# A minibinder for the Thermoplasmatales sterol carrier protein

The target was the sterol carrier protein from Thermoplasmatales.

Target sequence: MAKFPSDEWAKEYTEKLNSNPAYAEAGKTWDDSLTFVVQPDETYNDSWYLYLNLKAGKCIDSKVGKAESDVPKATFKYMGKYSNWVKLIKGEIDPIQGLMTGKFKLDGSMMKIMRYTNAAKEMVNTAKMVDSQF

Starting binder sequence: NLSGETKRKIRNLEKKIEKLIKEGDELYNKIKNGDYESKEKKEEDKKLLYKMAETKQKMYKRLDELKQ

The predicted pose of the binder on its target:
Amino acid sequence: MAKFPSDEWAKEYTEKLNSNPAYAEAGKTWDDSLTFVVQPDETYNDSWYLYLNLKAGKCIDSKVGKAESDVPKATFKYMGKYSNWVKLIKGEIDPIQGLMTGKFKLDGSMMKIMRYTNAAKEMVNTAKMVDSQF
Amino acid sequence: NLSGETKRKIRNLEKKIEKLIKEGDELYNKIKNGDYESKEKKEEDKKLLYKMAETKQKMYKRLDELKQ
Repeated sequence: MAKFPSDEWAKEYTEKLNSNPAYAEAGKTWDDSLTFVVQPDETYNDSWYLYLNLKAGKCIDSKVGKAESDVPKATFKYMGKYSNWVKLIKGEIDPIQGLMTGKFKLDGSMMKIMRYTNAAKEMVNTAKMVDSQF
Repeated sequence: NLSGETKRKIRNLEKKIEKLIKEGDELYNKIKNGDYESKEKKEEDKKLLYKMAETKQKMYKRLDELKQ
């Protein structure tokens, strides 16, 4: 069990992503970096960044930070408040619908990321595989 | 191995894809930030964005076929 968000959670997530054959297939043409950004709300009084360098169905590099300057610049940032991240990990929010409703914000091209809806789905499915403590 | 006609088709299709990406990203920004006349109009634009994404996917498939 790993507290979300944390260094331990990030380690388990990236290990599970790299061992998820559904992500390996769905993300095999994804060749861009992506940062998850957990923003503060009434229940989470911090910021958390997980940089993922994604290539050929694998995360080939990752880094955790508390500020944007702590991680490499990514092609995409997927940003939302802690409470919405909890809902996303529990399967209550679809990752693309989250962008359409404004529960999540994207820095990067929406049209490019919509090519990879199956990869985005498998990234969320991988997050569900982590035994998360909220 | 690719003819001049085929190379022209590839270039033209790449330009159409670039234009569609730009237009789709502008539509997304409108959906995210725009003042909408009604919920129904906003839902129409969301459906259009999904359709544009589908059209782009078909264009990439066609592009791959031309490059073979």

All structures and effects on binding described here were computed, and none was measured.

## Helix 1 near target Met111 and Met100

The first variant changed Gly24 to Trp in helix 1 of the binder. It was predicted to destabilize the complex greatly relative to the template, meaning the best design so far, which here was the starting sequence. Gly24 had only grazed target Met111, and with Trp the model could not place the binder reliably. Glycine has no side chain, so its slight contact may have marked a close approach with no room for an indole ring.

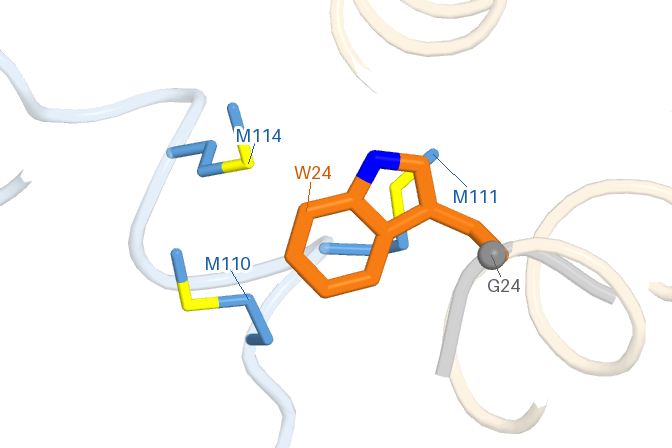
Gly24 to Trp, overlaid on the template's pose, with the old residue in gray, the new side chain in orange and target Met110, Met111 and Met114 in blue. Only one of the repeated predictions is pictured each time, with dashes for its possible hydrogen bonds; only those that persist from model to model count as bonds in the text.

Changing Gly24 to Met was computed to be strongly unfavorable. The light touch on target Met111 again gave way to an uncertain binding arrangement. Methionine is slimmer and more flexible than tryptophan, which suggested that even an adaptable side chain was too much here. Gly24 stayed.

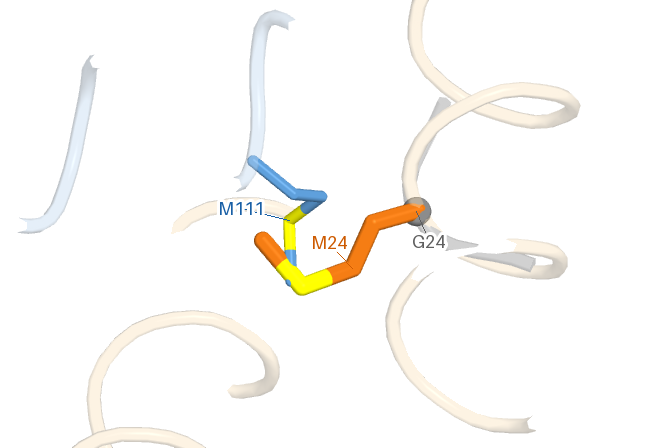
Gly24 to Met, overlaid on the template's pose beside target Met111.

Further along helix 1, the next variant changed Lys32 to Met, and predicted affinity was much higher. Lys32 had made only glancing contact with target Lys105 and Leu106, whereas Met32 settled against target Met100. The edit probably helped both by adding a hydrophobic contact and by removing a positive charge from beside a target lysine. This variant became the template.

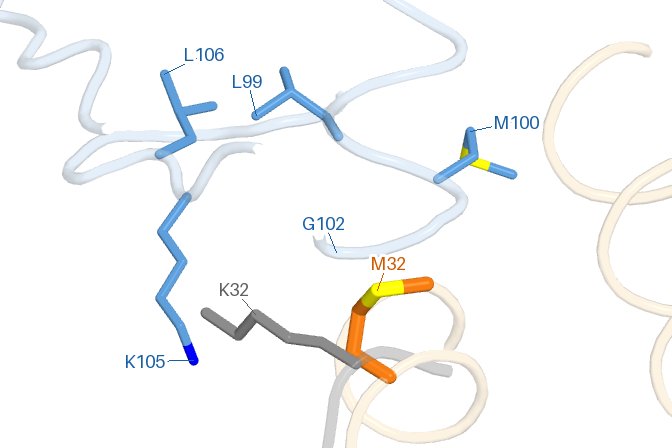
Lys32 to Met, with target Leu99, Met100, Gly102, Lys105 and Leu106.

## Around target Arg115 and Lys105

In binder helix 2, Gln57 to Arg was predicted to stabilize the complex. Gln57 had just brushed target Arg115, and Arg57 formed no persistent contact with the target in this variant, so the contacts did not explain the gain. Arg57 joined Met32 in the template.

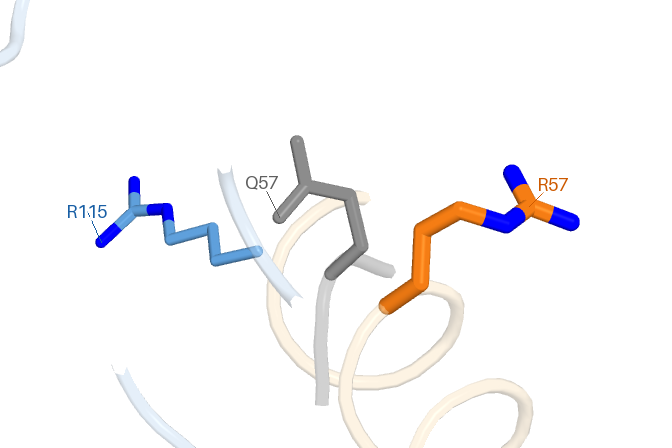
Gln57 to Arg, with target Arg115.

Back in helix 1, Met32 to Arg made the design less likely to bind, by the model. The side chain left target Met100 and lay against target Lys105, bringing two positive charges together. Binder Lys46 also lost the hydrogen bond that it made to the backbone of target Met100 in the template. With lysine and arginine both faring worse than methionine, this position appeared to prefer an uncharged, hydrophobic residue, and Met32 was kept.

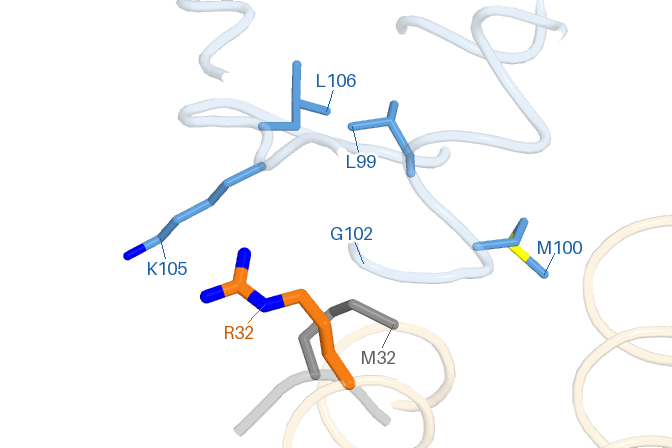
Met32 to Arg, with target Leu99, Met100, Gly102, Lys105 and Leu106.

## The methionine patch and its hydrogen bonds

One variant combined Met32 to Ile in helix 1 with Tyr50 to Arg in helix 2. Predicted affinity was essentially unchanged. Ile32 rested on target Met100 as methionine had. Arg50 preserved tyrosine's hydrogen bond to target Gln97 and its contact with Met100, but not the one with Met114. Each replacement may have been adequate, or a gain may have offset a loss. Neither was carried forward.

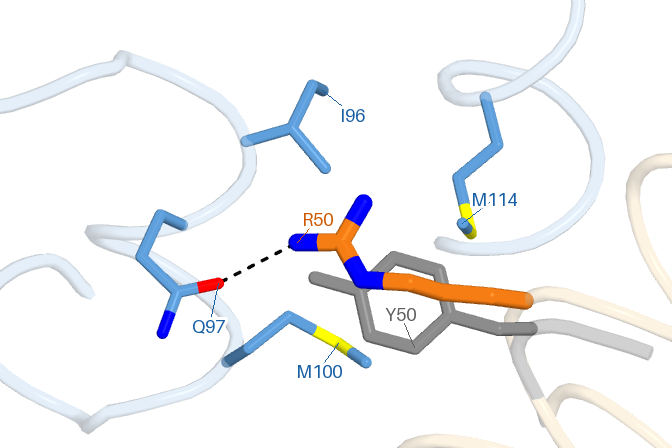
Tyr50 to Arg, with target Ile96, Gln97, Met100 and Met114.

Asp25 to Ser, in helix 1, was predicted to destabilize the complex severely. Asp25 had sat against target Ser109 and Met111, hydrogen bonding to Ser109 and to the backbone of Met110 and Met111. With serine, the model found no dependable placement for the binder. The target passes from a loop into a helix here, and a carboxylate is well suited to the free backbone NH groups at the start of a helix. A lone hydroxyl probably could not stand in for it, and the edit was dropped.

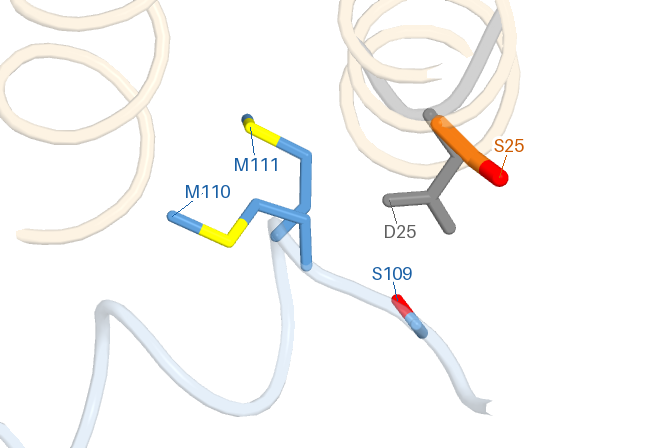
Asp25 to Ser, overlaid on the template's pose with target Ser109, Met110 and Met111.

The helix 2 edit Tyr50 to Pro was computed to be unfavorable. Proline still touched target Met114, but gave up the hydrogen bond to Gln97 and the contact with Met100. A new contact between binder Met52 and target Met111 evidently did not make up the difference. Proline's short reach and its tendency to disrupt helices could both have contributed, and the template kept Tyr50.

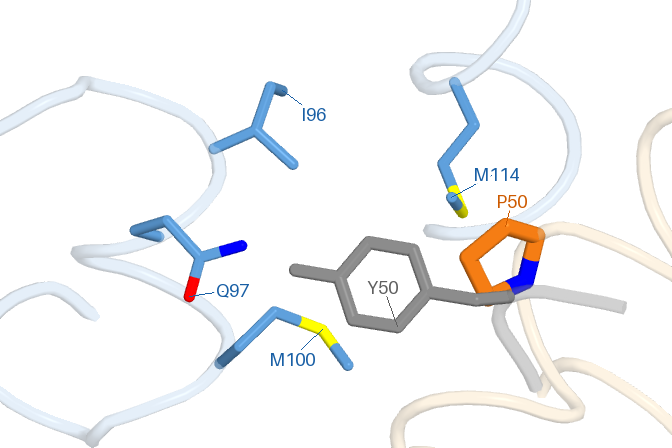
Tyr50 to Pro, with target Ile96, Gln97, Met100 and Met114.

With Tyr28 to Val in helix 1, predicted affinity was far lower. Tyr28 had nestled among target Leu99, Met100 and Met110 while hydrogen bonding to the backbone of Leu99. The valine variant had no well-defined position on the target and was set aside. A small branched side chain presumably could not span that hydrophobic surface, and it had no hydroxyl to offer.

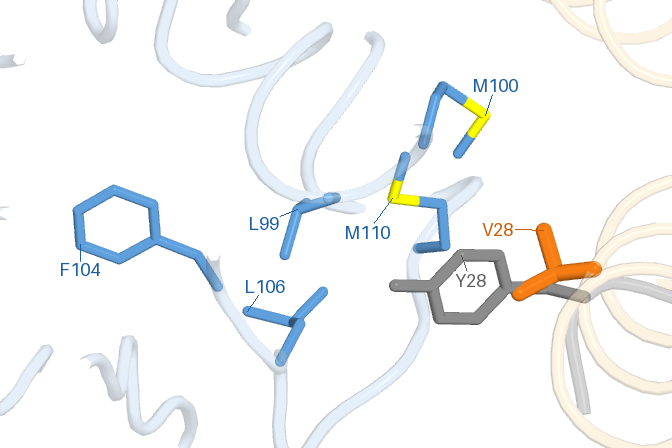
Tyr28 to Val, with target Leu99, Met100, Phe104, Leu106 and Met110.

The next variant changed Asp25 to Thr and was much less likely to bind, by the model. In place of aspartate's hydrogen bonds to target Ser109 and the Met110 and Met111 backbone, there was no trustworthy interface to inspect. Threonine, like serine, offers a neutral hydroxyl, so being small and polar seemed insufficient here. Asp25 remained.

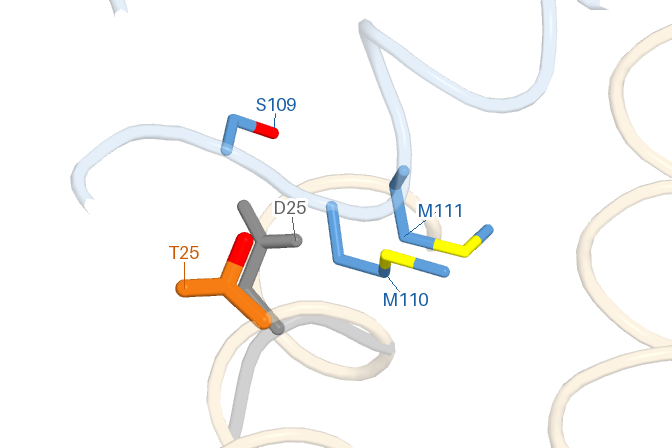
Asp25 to Thr, overlaid on the template's pose with target Ser109, Met110 and Met111.

## Helix 2 against target Arg115

Tyr60 to Phe, toward the end of binder helix 2, lowered predicted affinity. Both rings lay against target Arg115, so the contacts gave no clear reason. The tyrosine hydroxyl may have suited the polar surroundings of the arginine, although no hydrogen bond to the target was seen. The template retained Tyr60.

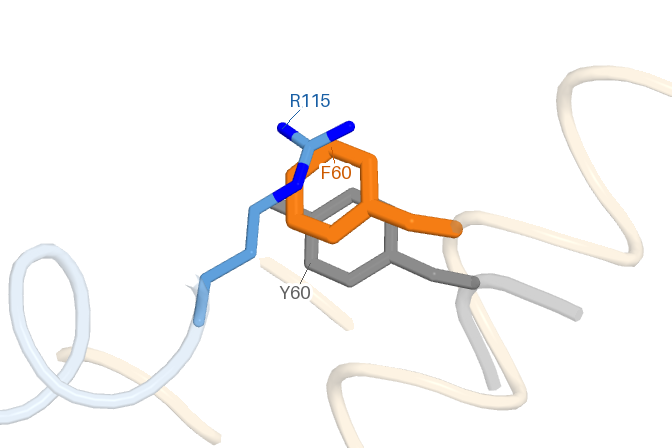
Tyr60 to Phe, with target Arg115.

## The target-facing side of helix 1

Tyr28 to Pro was paired with the helix 2 edit Tyr50 to His, and together they were computed to be highly unfavorable. In the template, the tyrosines had hydrogen bonded to the target's Leu99 backbone and to Gln97, and between them covered Met100, Met110 and Met114. The variant could not be positioned with confidence and was discarded. Losing Tyr28 was a plausible cause, given the valine result and proline's poor fit in helices, but the effect of His50 could not be separated.

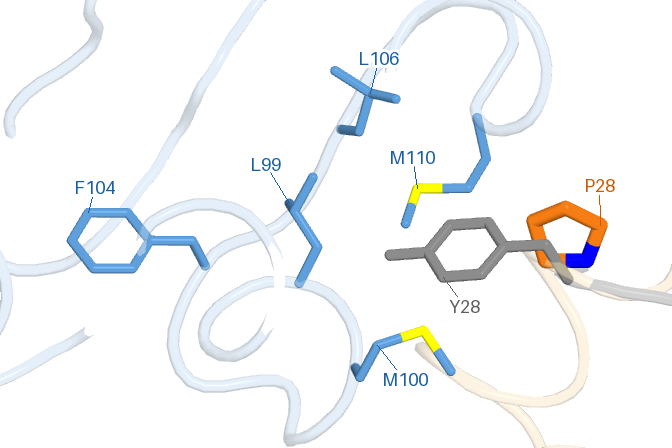
Tyr28 to Pro, overlaid on the template's pose with target Leu99, Met100, Phe104, Leu106 and Met110.

Gly24 to Phe was predicted to destabilize the complex by a wide margin. Where glycine had skimmed target Met111, phenylalanine left the binding geometry unresolved, as tryptophan and methionine had. Bulk here probably pushed helix 1 away from the target and disturbed the nearby binder residues Asp25 and Tyr28. Glycine was again retained.

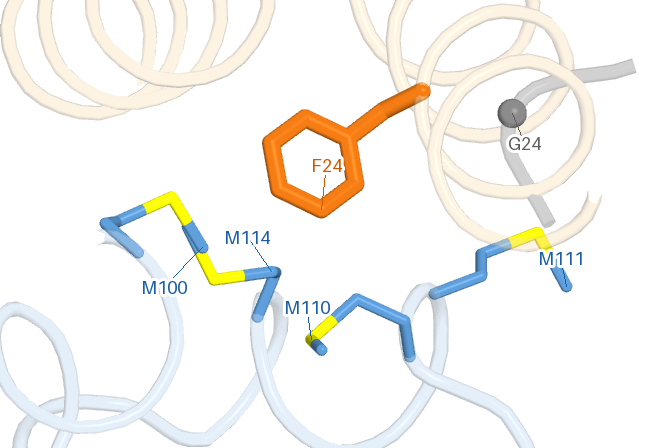
Gly24 to Phe, with target Met100, Met110, Met111 and Met114.

One helical turn earlier, Leu20 to Met was computed to be roughly neutral. Both side chains made only marginal contact with target Met111, consistent with a position at the rim of the interface. Binder Arg57 gained a hydrogen bond to the backbone of target Met114, but with no clear overall benefit, and the template did not change.

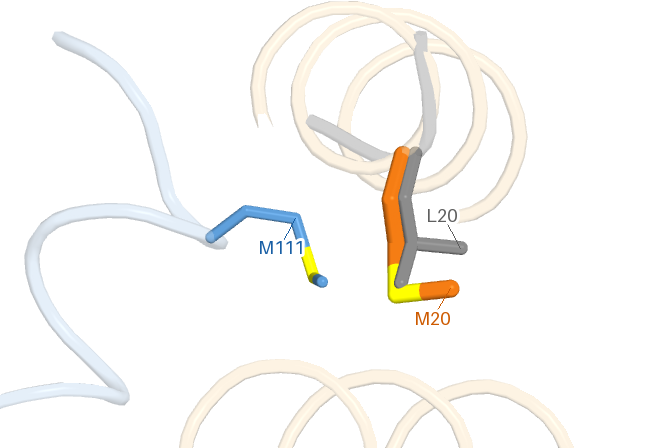
Leu20 to Met, with target Met111.

## Helix 2 across the target's methionines

After changing Lys46 to Tyr in helix 2, predicted affinity fell sharply. Lys46 had run alongside target Met100 and hydrogen bonded to its backbone, while the tyrosine variant yielded no convincing bound arrangement. A rigid ring may have been unable to fit where the flexible lysine chain lay. The edit was not kept.

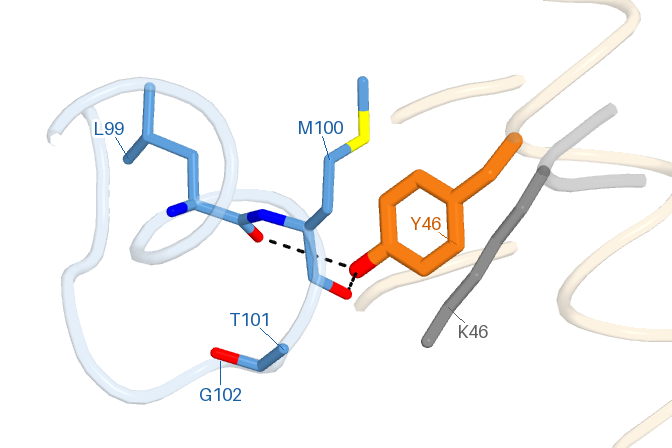
Lys46 to Tyr, overlaid on the template's pose with target Leu99, Met100, Thr101 and Gly102.

At the same position, Lys46 to Ile left the design less likely to bind, by the model. Isoleucine held no steady contact with the target, losing both the hydrogen bond and the packing against target Met100. It was probably too short to reach, so being hydrophobic was not enough. Lys46 stayed in the template.

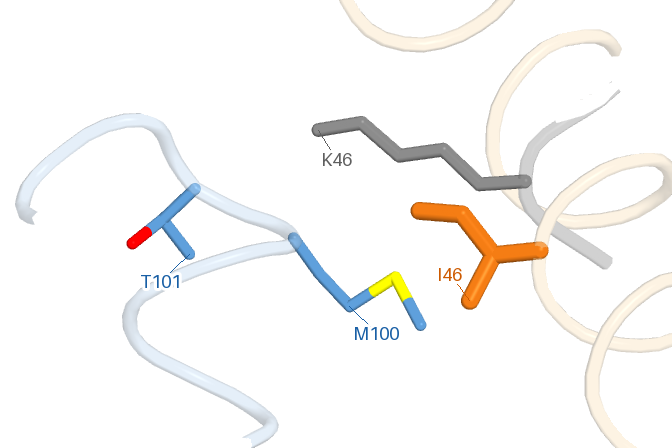
Lys46 to Ile, with target Met100 and Thr101.

Two helix 2 edits were made together, Tyr50 to Phe and Lys56 to Leu, and the pair was predicted to stabilize the complex greatly. Phe50 lost the hydrogen bond to target Gln97, kept the contacts with Met100 and Met114, and met Ile96, which Tyr50 had touched in the starting design but not in the template. Leu56 stayed against target Met111 without lysine's hydrogen bond to its backbone. Binder Ile31 also came into contact with target Met100. Better hydrophobic packing, with fewer polar groups to strip of water, may have outweighed the lost hydrogen bonds, though neither edit could be credited alone. Both were carried forward.

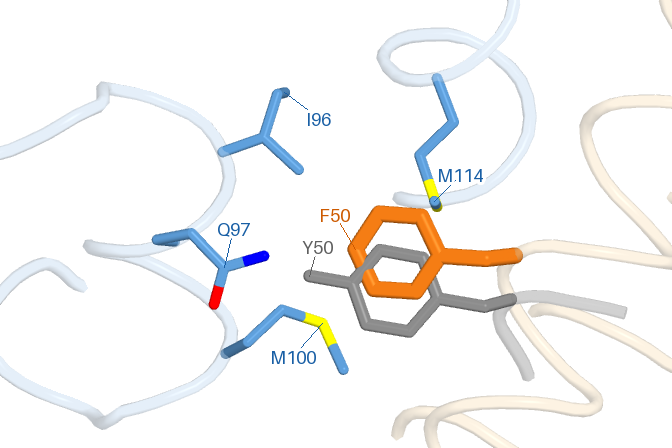
Tyr50 to Phe, with target Ile96, Gln97, Met100 and Met114.

## The interface as a whole

The best design overall carried Lys32 to Met, Tyr50 to Phe, Lys56 to Leu and Gln57 to Arg. Its predicted affinity was far higher than that of the starting binder, and its interface was modelled with confidence.

Final binder sequence: NLSGETKRKIRNLEKKIEKLIKEGDELYNKIMNGDYESKEKKEEDKKLLFKMAETLRKMYKRLDELKQ

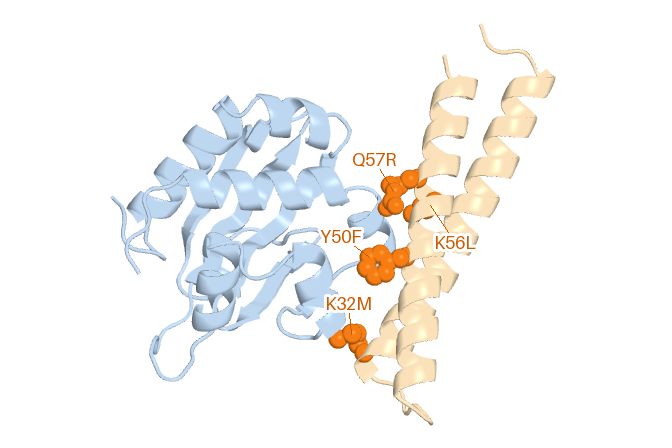
The whole final complex, with the target in pale blue, the binder in pale orange and the side chains that differ from the start as orange spheres.

The predictions favored a binder that covered the target's Met100, Met110, Met111 and Met114 with hydrophobic side chains while keeping a few well-placed hydrogen bonds. On binder helix 1, that meant the Asp25 carboxylate at target Ser109 and the adjoining backbone, Tyr28 across target Leu99, Met100 and Met110, and glycine at position 24. Position 32 did best with a hydrophobic residue such as methionine, which joined binder Ile31 on target Met100.

On binder helix 2, the predictions favored the long, flexible Lys46 beside target Met100 and, as a pair, nonpolar Phe50 and Leu56. Tyr60 and Arg57 were preferred next to target Arg115, with Arg57 also hydrogen bonding to the target's Met114 backbone in the final model. Binder Leu49 and Ala53 lay against target Met114, and Ile21 of helix 1 against target Met111 and Lys112, but these positions were never varied.

The predictions argued most strongly against bulk at binder position 24, a small hydroxyl side chain in place of Asp25, loss of the Tyr28 side chain and tyrosine at 46. They also disfavored a positive charge at 32, isoleucine at 46, proline at 50 and removal of the Tyr60 hydroxyl.